# Antibody variants against a ribonuclease P protein component

The starting design is an antibody Fv that sits against the strands and neighbouring helices of the ribonuclease P protein component from the Microgenomates group. All structures and binding changes here are computed predictions, not measurements.

Target: MILSSSYRLKTSKRIEEVKANGSFIQNPNFGVCIVKRGDNDNSKFAFVVSTKISKGAVHRNRINRSLHEGVRRSMYKVPKGYDFVFLAKRVLDKKSTEEIIRDVESFFAGLKL

Starting design: VH: QVQLQESGPGLVKPSETLSLTCTVSGFSVDDYELHWVRQAPGKGLEWLGVILDGGSAYYNTPFTSRLTISVDTSKNQFSLKLSSVTAADTAVYYCARTEEEVIAHWGQGTLVTVSS VL: EIVLTQSPDFQSVTPKEKVTITCRASQSVGKNLHWYQQKPDQSPKLLIKHASTLVSGIPSRFSGSGSGTDFTLTINSLEAEDAATYYCQQNKRLRQTFGQGTKLEIK

Modelled complex:
């Protein structure tokens, strides 16, 4: 359930630019840095799941895949031309895949760009 | 009752590492966004950085190579380390916590002097 | 970087007067602008959050207004205990910034 490469931010440099210049929005589950690029290309996404959230790589990969799937299900609502960086919070380690997907869907349902 | 208290050496020699600890009560350091802010004598407030819930830290641009913010959950503390200090790093250092995403709870501050 | 510029840097004021302090952001911050009071030798104290919301326990003579790039803190009838330095602060970005401060003194 990983987003295709056309929807992913691919470089650490771009991820840091989005964190530096983006609007920062938070909820209990994650923070999101958002930049409008001003083009009509696909919106692109990166997900930061720190070892501080979970020491187990299997658990971090599950959280990451759940965030990807949540975005994939929400894509029809996302306008083109934006870059997003998700910063996962500790609570996600205690949530199921289905709960994380719903948290992402709820974020985009409430998002006003 | 939410409380934050800074502690650490008041005097640090140039080129050494400034190390401060914020001890908190009334909340868990794991559950909140936690900030460090400093104020040089007679000057304004300067934001240093944040450690987010989830352990991601972000530092103000001038400090990215010298600053580390970390959490010690077992002691309910978070810390600041600033390497390679100079006299320009002499300041009162505050730790702070957000309330609903806004910095709202401050420690009393601790003066750190870097003697040249 | 979002730069916050306050005006004036310093003001000597008479009790009971209305005081206005401005903060201008180099880019829009929406309503993500907050005001702090710092008295000598004390830590900052949050007064106004989200441009205009008075924090519980803060006297009603304080008010805030603005959105986007231009913001105002108003003290409608200055009291002696309001002698302090006032800072605006933005959290629109992950990197946060403070204005340079406005010092109020009593004549």
């Amino acid at each position: 359930m990983i987003l295709s490469s056309s929807y992913r931010l691919k470089t650490s440099k771009r991820i840091e630019e989005v964190k530096a210049n983006g609007s920062f929005i938070q909820n209990p589950n994650f923070g999101v840095c958002i930049v409008k690029r001003g083009d009509n290309d696909n919106s692109k996404f990166a997900f930061v799941v720190s070892t501080k959230i979970s020491k187990g790589a299997v658990h971090r990969n599950r959280i990451n895949r759940s965030l990807h799937e949540g975005v994939r299900r929400s894509m029809y609502k996302v306008p083109k031309g934006y870059d997003f960086v998700f910063l996962a919070k500790r609570v996600l380690d205690k949530k199921s895949t289905e709960e994380i997907i719903r948290d992402v869907e709820s974020f985009f349902a409430g998002l006003k760009l | 009752q939410v409380q934050l208290q800074e502690s650490g050496p008041g005097l640090v020699k140039p080129s050494e590492t400034l190390s401060l600890t914020c001890t908190v009560s009334g909340f868990s350091v794991d559950d909140y966004e936690l900030h460090w802010v400093r104020q040089a004598p007679g000057k304004g407030l300067e934001w240093l950085g944040v450690i987010l819930d989830g352990g991601s830290a972000y530092y103000n641009t001038p400090f990215t190579s010298r600053l580390t913010i970390s959490v010690d959950t077992s002691k309910n503390q978070f810390s600041l380390k600033l390497s390679s200090v100079t006299a320009a790093d002499t300041a009162v250092y505050y730790c702070a916590r957000t309330e609903e995403e806004v910095i709202a709870h401050w420690g009393q501050g601790t003066l750190v002097t870097v003697s040249s | 970087e979002i730069v916050l510029t306050q005006s004036p840097d310093f003001q000597s004021v008479t009790p009971k007067e209305k005081v206005t302090i401005t903060c201008r952001a180099s880019q829009s911050v929406g309503k993500n602008l907050h005001w702090y009071q710092q008295k000598p030798d004390q830590s900052p104290k949050l007064l106004i959050k989200h441009a205009s919301t008075l924090v519980s326990g803060i006297p009603s003579r304080f008010s805030g207004s603005g959105s986007g790039t231009d913001f105002t803190l108003t003290i409608n009838s200055l009291e002696a205990e309001d002698a302090a330095t006032y800072y605006c602060q933005q959290n629109k970005r992950l990197r946060q910034t403070f204005g340079q401060g406005t010092k109020l003194e009593i004549k």

Numbering is sequential along each chain, not by an antibody scheme. Heavy L52 and light L94 both rest on target F24, and light L94 also reaches target K19 and C33. Light K92 makes a backbone hydrogen bond with the backbone of target F24, light R93 lies against target N21, and heavy Y58 meets target K19. Heavy E33 hydrogen-bonds to target Q26. Heavy D30 forms a salt bridge with target R90, while heavy D53 contacts target K89 and the R90 backbone. This design is the first baseline.

1. Heavy G55L, predicted call: worse. The glycine only grazes target K52, whereas leucine presses against target K52, I53, K89 and R90. The hydrogen bond between heavy D53 and target R90 also rearranges. The added bulk may distort CDR-H2, so more contact need not mean a better fit. The baseline stays.

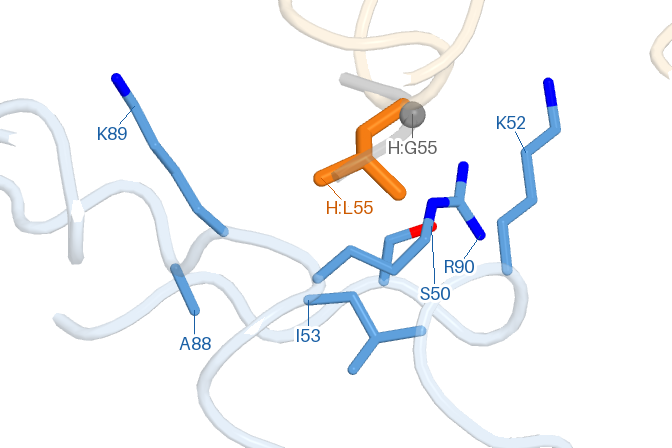
Heavy G55L near target K52, I53, K89 and R90, with the old side chain gray, the new one orange and target residues blue. Here and below, any dashes link polar atoms that lie close in one sampled model; the text goes by what most predictions agree on, which may be fewer bonds.

2. After light L94M, modelled binding moves neither up nor down from the baseline. Methionine keeps target F24 and C33 and trades K19 for L87. This largely nonpolar patch appears to accept either hydrophobic side chain. Leucine is retained.

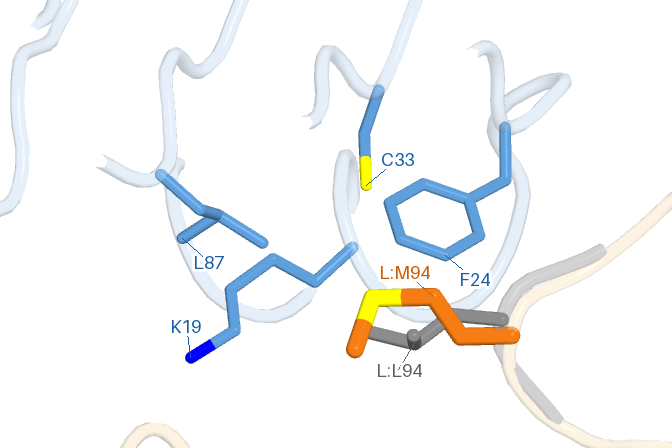
Light L94M with target K19, F24, C33 and L87.

3. The heavy G55D variant, built from the baseline, is predicted to be the weaker binder. Aspartate turns the glancing contact with target K52 into a salt bridge, and heavy D53 gains contact with target R90. Those gains do not explain the result. Since leucine also loses here, the loop may depend on glycine's small size or backbone freedom. Glycine stays.

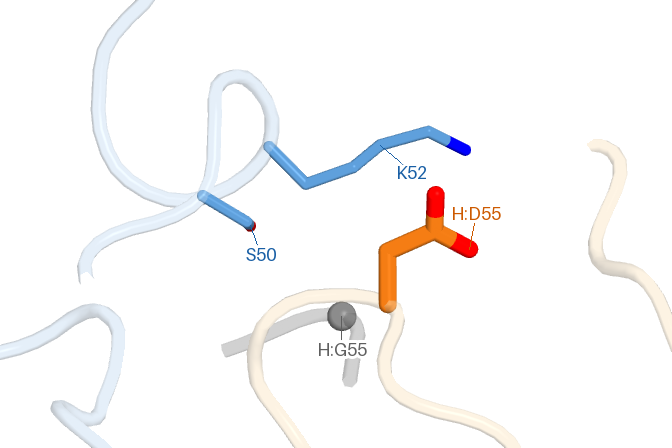
Heavy G55D with target S50 and K52.

4. With light L94Q included, the binder is expected to fall far short of the baseline. Leucine lies against target K19, F24 and C33, but the glutamine variant cannot be placed reliably, so its contacts are unknown. Given that the similarly sized methionine is tolerated, the likely cost is burying a polar amide in a nonpolar patch. The mutation is dropped.

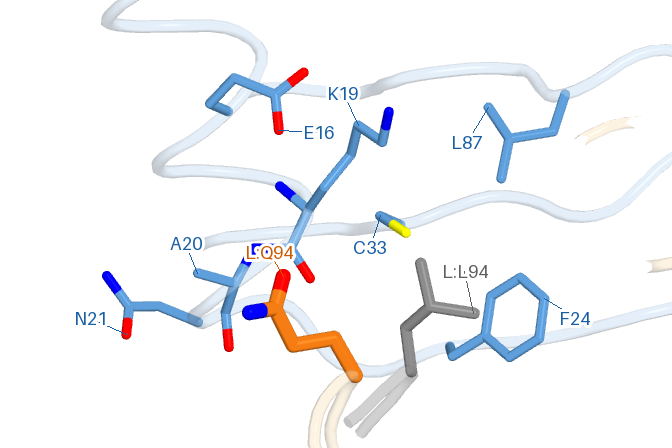
Light L94Q laid onto the earlier design's pose, near target K19, F24, C33 and L87.

5. Heavy D53E undermines the predicted interaction. Glutamate stays against target K89 and forms a salt bridge with it, but gives up aspartate's hydrogen bond to the target R90 backbone. The charge is the same, which suggests that the shorter reach of aspartate suits this site. Aspartate is kept.

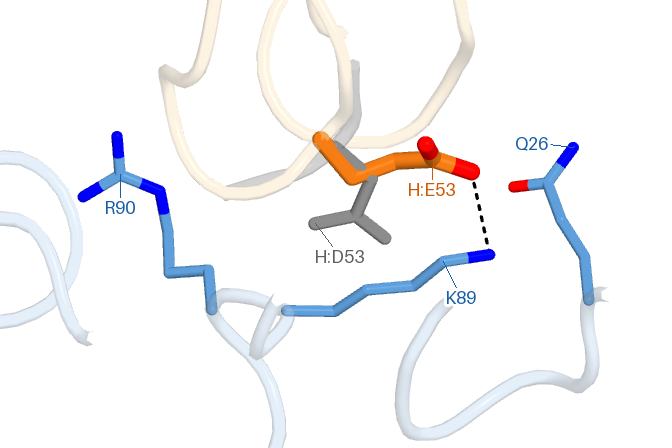
Heavy D53E with target Q26, K89 and R90.

6. Binding after light V55E: unchanged, as far as the prediction goes. Neither valine nor glutamate makes lasting contact with the target from this CDR-L2 position, which probably explains why the new charge matters so little. The baseline keeps valine.

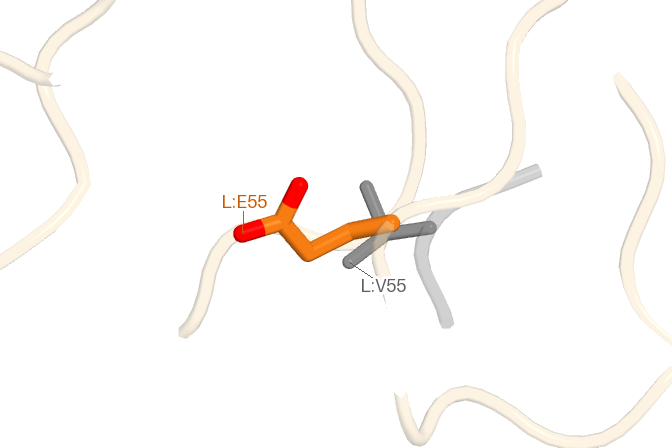
Light V55E, with no target residue close enough to draw.

7. Heavy A57T, predicted call: better. Alanine has no consistent target contact, and threonine only brushes target K19. So light a touch hardly explains the gain, though the branched side chain might steady CDR-H2. This variant becomes the baseline.

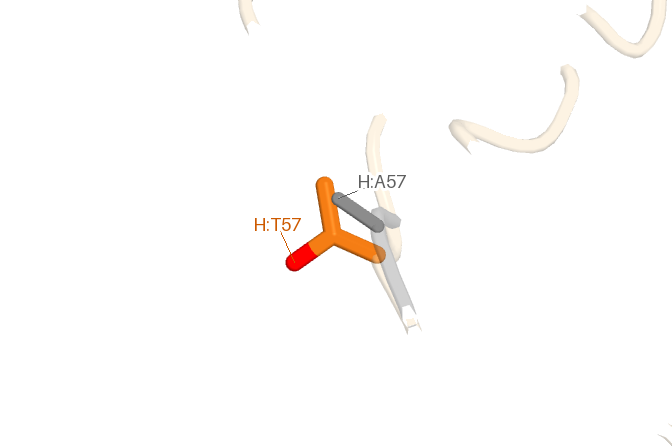
Heavy A57T, with no target residue near enough to be shown.

8. After heavy G54D, modelled binding moves sharply downward from the new baseline. The glycine backbone hydrogen-bonds to target S50, while the aspartate variant has no dependable placement. An acid might seem suited to nearby target K89 and R90, but this part of CDR-H2 probably lies too close to the surface to fit a side chain. Glycine stays.

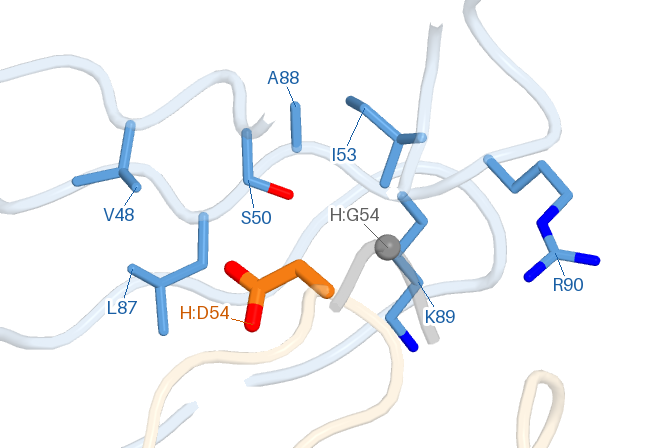
Heavy G54D among target V48, S50, I53 and L87 through R90.

9. The heavy G54F variant is predicted to be a much weaker binder than the baseline. Where glycine offers its backbone to target S50, phenylalanine leaves the binding arrangement unresolved. An aromatic ring fares poorly just as an acid does, pointing to space or backbone shape as the constraint. The variant is set aside.

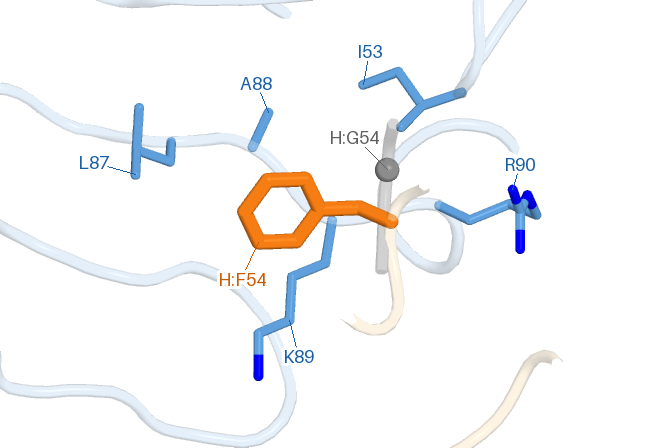
Heavy G54F beside target I53 and L87 through R90.

10. With heavy Y58W included, the binder is expected to underperform the baseline. Both rings lie against target K19 and A20, so the contacts do not account for the difference. The larger indole may fit less comfortably between CDR-H2 and this helix. Tyrosine is retained.

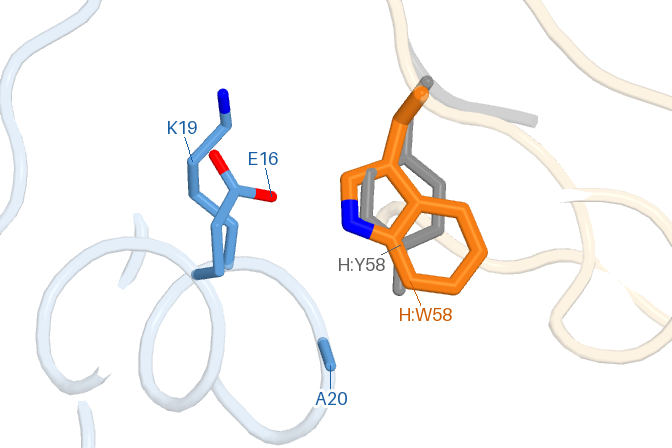
Heavy Y58W with target E16, K19 and A20.

11. Light R93S weakens the computed interaction. From CDR-L3, arginine lies along target N21 and hydrogen-bonds to its backbone. Serine merely skims target G22 and F24, and heavy Y58 also loses its contact with target K19. Serine seems too short to replace arginine as a donor to that backbone. Arginine stays.

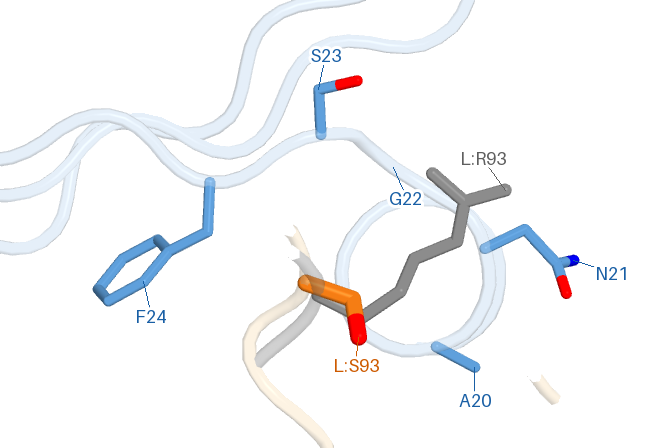
Light R93S alongside target A20 through F24.

12. Binding after heavy E33D: improved, by prediction. Both acids hydrogen-bond to target Q26 from CDR-H1, so no new contact explains the gain. Aspartate may make the same bond with less strain or less loss of flexibility. The mutation joins heavy A57T in the baseline.

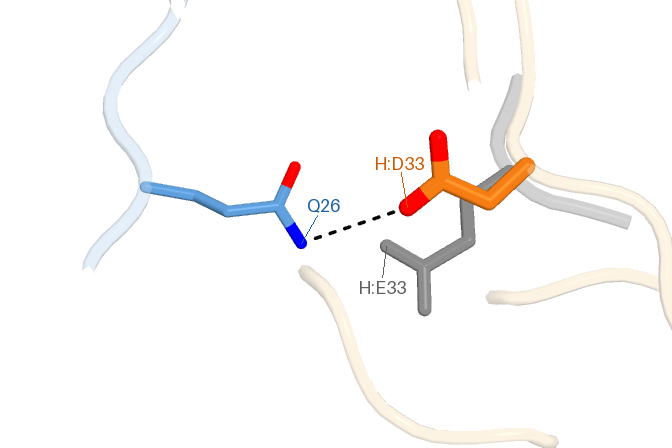
Heavy E33D with target Q26.

13. Heavy G54W, predicted call: far worse. In this baseline, glycine lightly touches a surround of target S50, K52, I53, A88, K89 and R90. The tryptophan variant yields no trustworthy structure of the complex. As with aspartate and phenylalanine, lack of room is the likely cause. The baseline is unchanged.

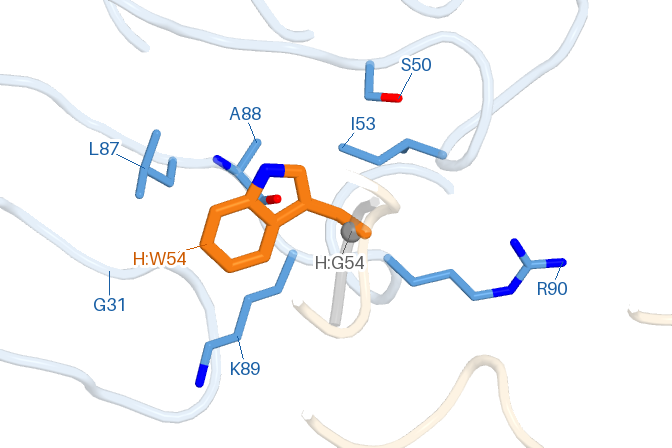
Heavy G54W laid onto the earlier design's pose, near target S50, I53 and L87 through R90.

14. After heavy L52E, modelled binding drops steeply from the baseline. Leucine in CDR-H2 rests on target F24, while the glutamate variant's position on the target is uncertain. A carboxylate is costly to pull out of water and is probably a poor partner for that ring, echoing light L94Q. Leucine is kept.

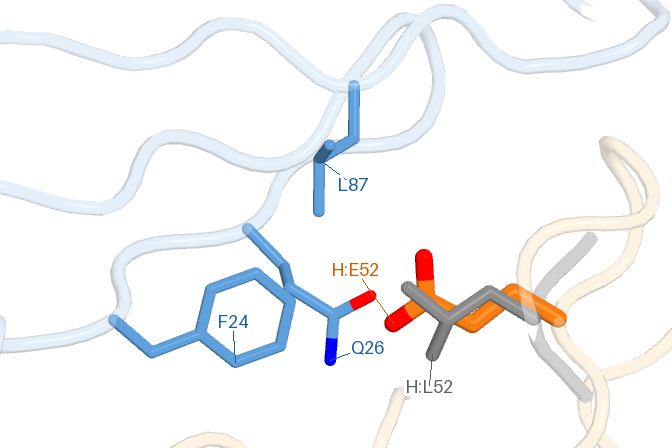
Heavy L52E with target F24, Q26 and L87.

15. The heavy E101Y variant, built from the baseline, is predicted to be the stronger binder. Glutamate in CDR-H3 contacts only target Q26. Tyrosine covers target Q26 and N27 and hydrogen-bonds to the N27 backbone, while light K92 gains contact with target S23. A broad ring with a polar tip plausibly suits this polar stretch of strand. The mutation is carried forward.

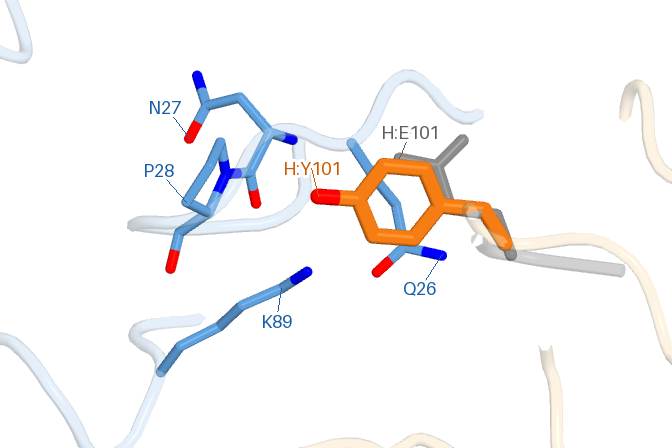
Heavy E101Y with target Q26, N27, P28 and K89.

The best design overall is heavy A57T + E33D + E101Y. It is predicted to bind far better than the start, and its interface is modelled with confidence.

Final design: VH: QVQLQESGPGLVKPSETLSLTCTVSGFSVDDYDLHWVRQAPGKGLEWLGVILDGGSTYYNTPFTSRLTISVDTSKNQFSLKLSSVTAADTAVYYCARTEEYVIAHWGQGTLVTVSS VL: EIVLTQSPDFQSVTPKEKVTITCRASQSVGKNLHWYQQKPDQSPKLLIKHASTLVSGIPSRFSGSGSGTDFTLTINSLEAEDAATYYCQQNKRLRQTFGQGTKLEIK

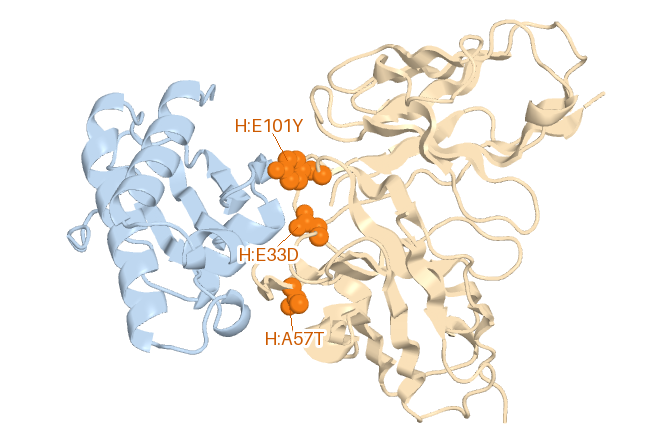
The whole final complex, with the target pale blue, the binder pale orange and side chains that differ from the start as orange spheres.

Against this target, the predictions favor hydrophobic side chains around target F24: leucine at heavy 52, and leucine or methionine at light 94. Near target Q26 and N27 they favor aspartate at heavy 33 and tyrosine at heavy 101. Along target K19 to N21 they prefer threonine at heavy 57, tyrosine at heavy 58 and arginine at light 93. Target K89 and R90 are better served by aspartate than by glutamate at heavy 53. The heavy D30 salt bridge and the light K92 backbone bond persist, though neither position is varied.

The predictions weigh most heavily against replacing glycine at heavy 54 and against putting polar or charged groups at heavy 52 or light 94. They also disfavor adding a side chain at heavy 55, enlarging the ring at heavy 58 and shortening light 93 to serine. In CDR-H2, a close fit appears to count for more than an extra salt bridge.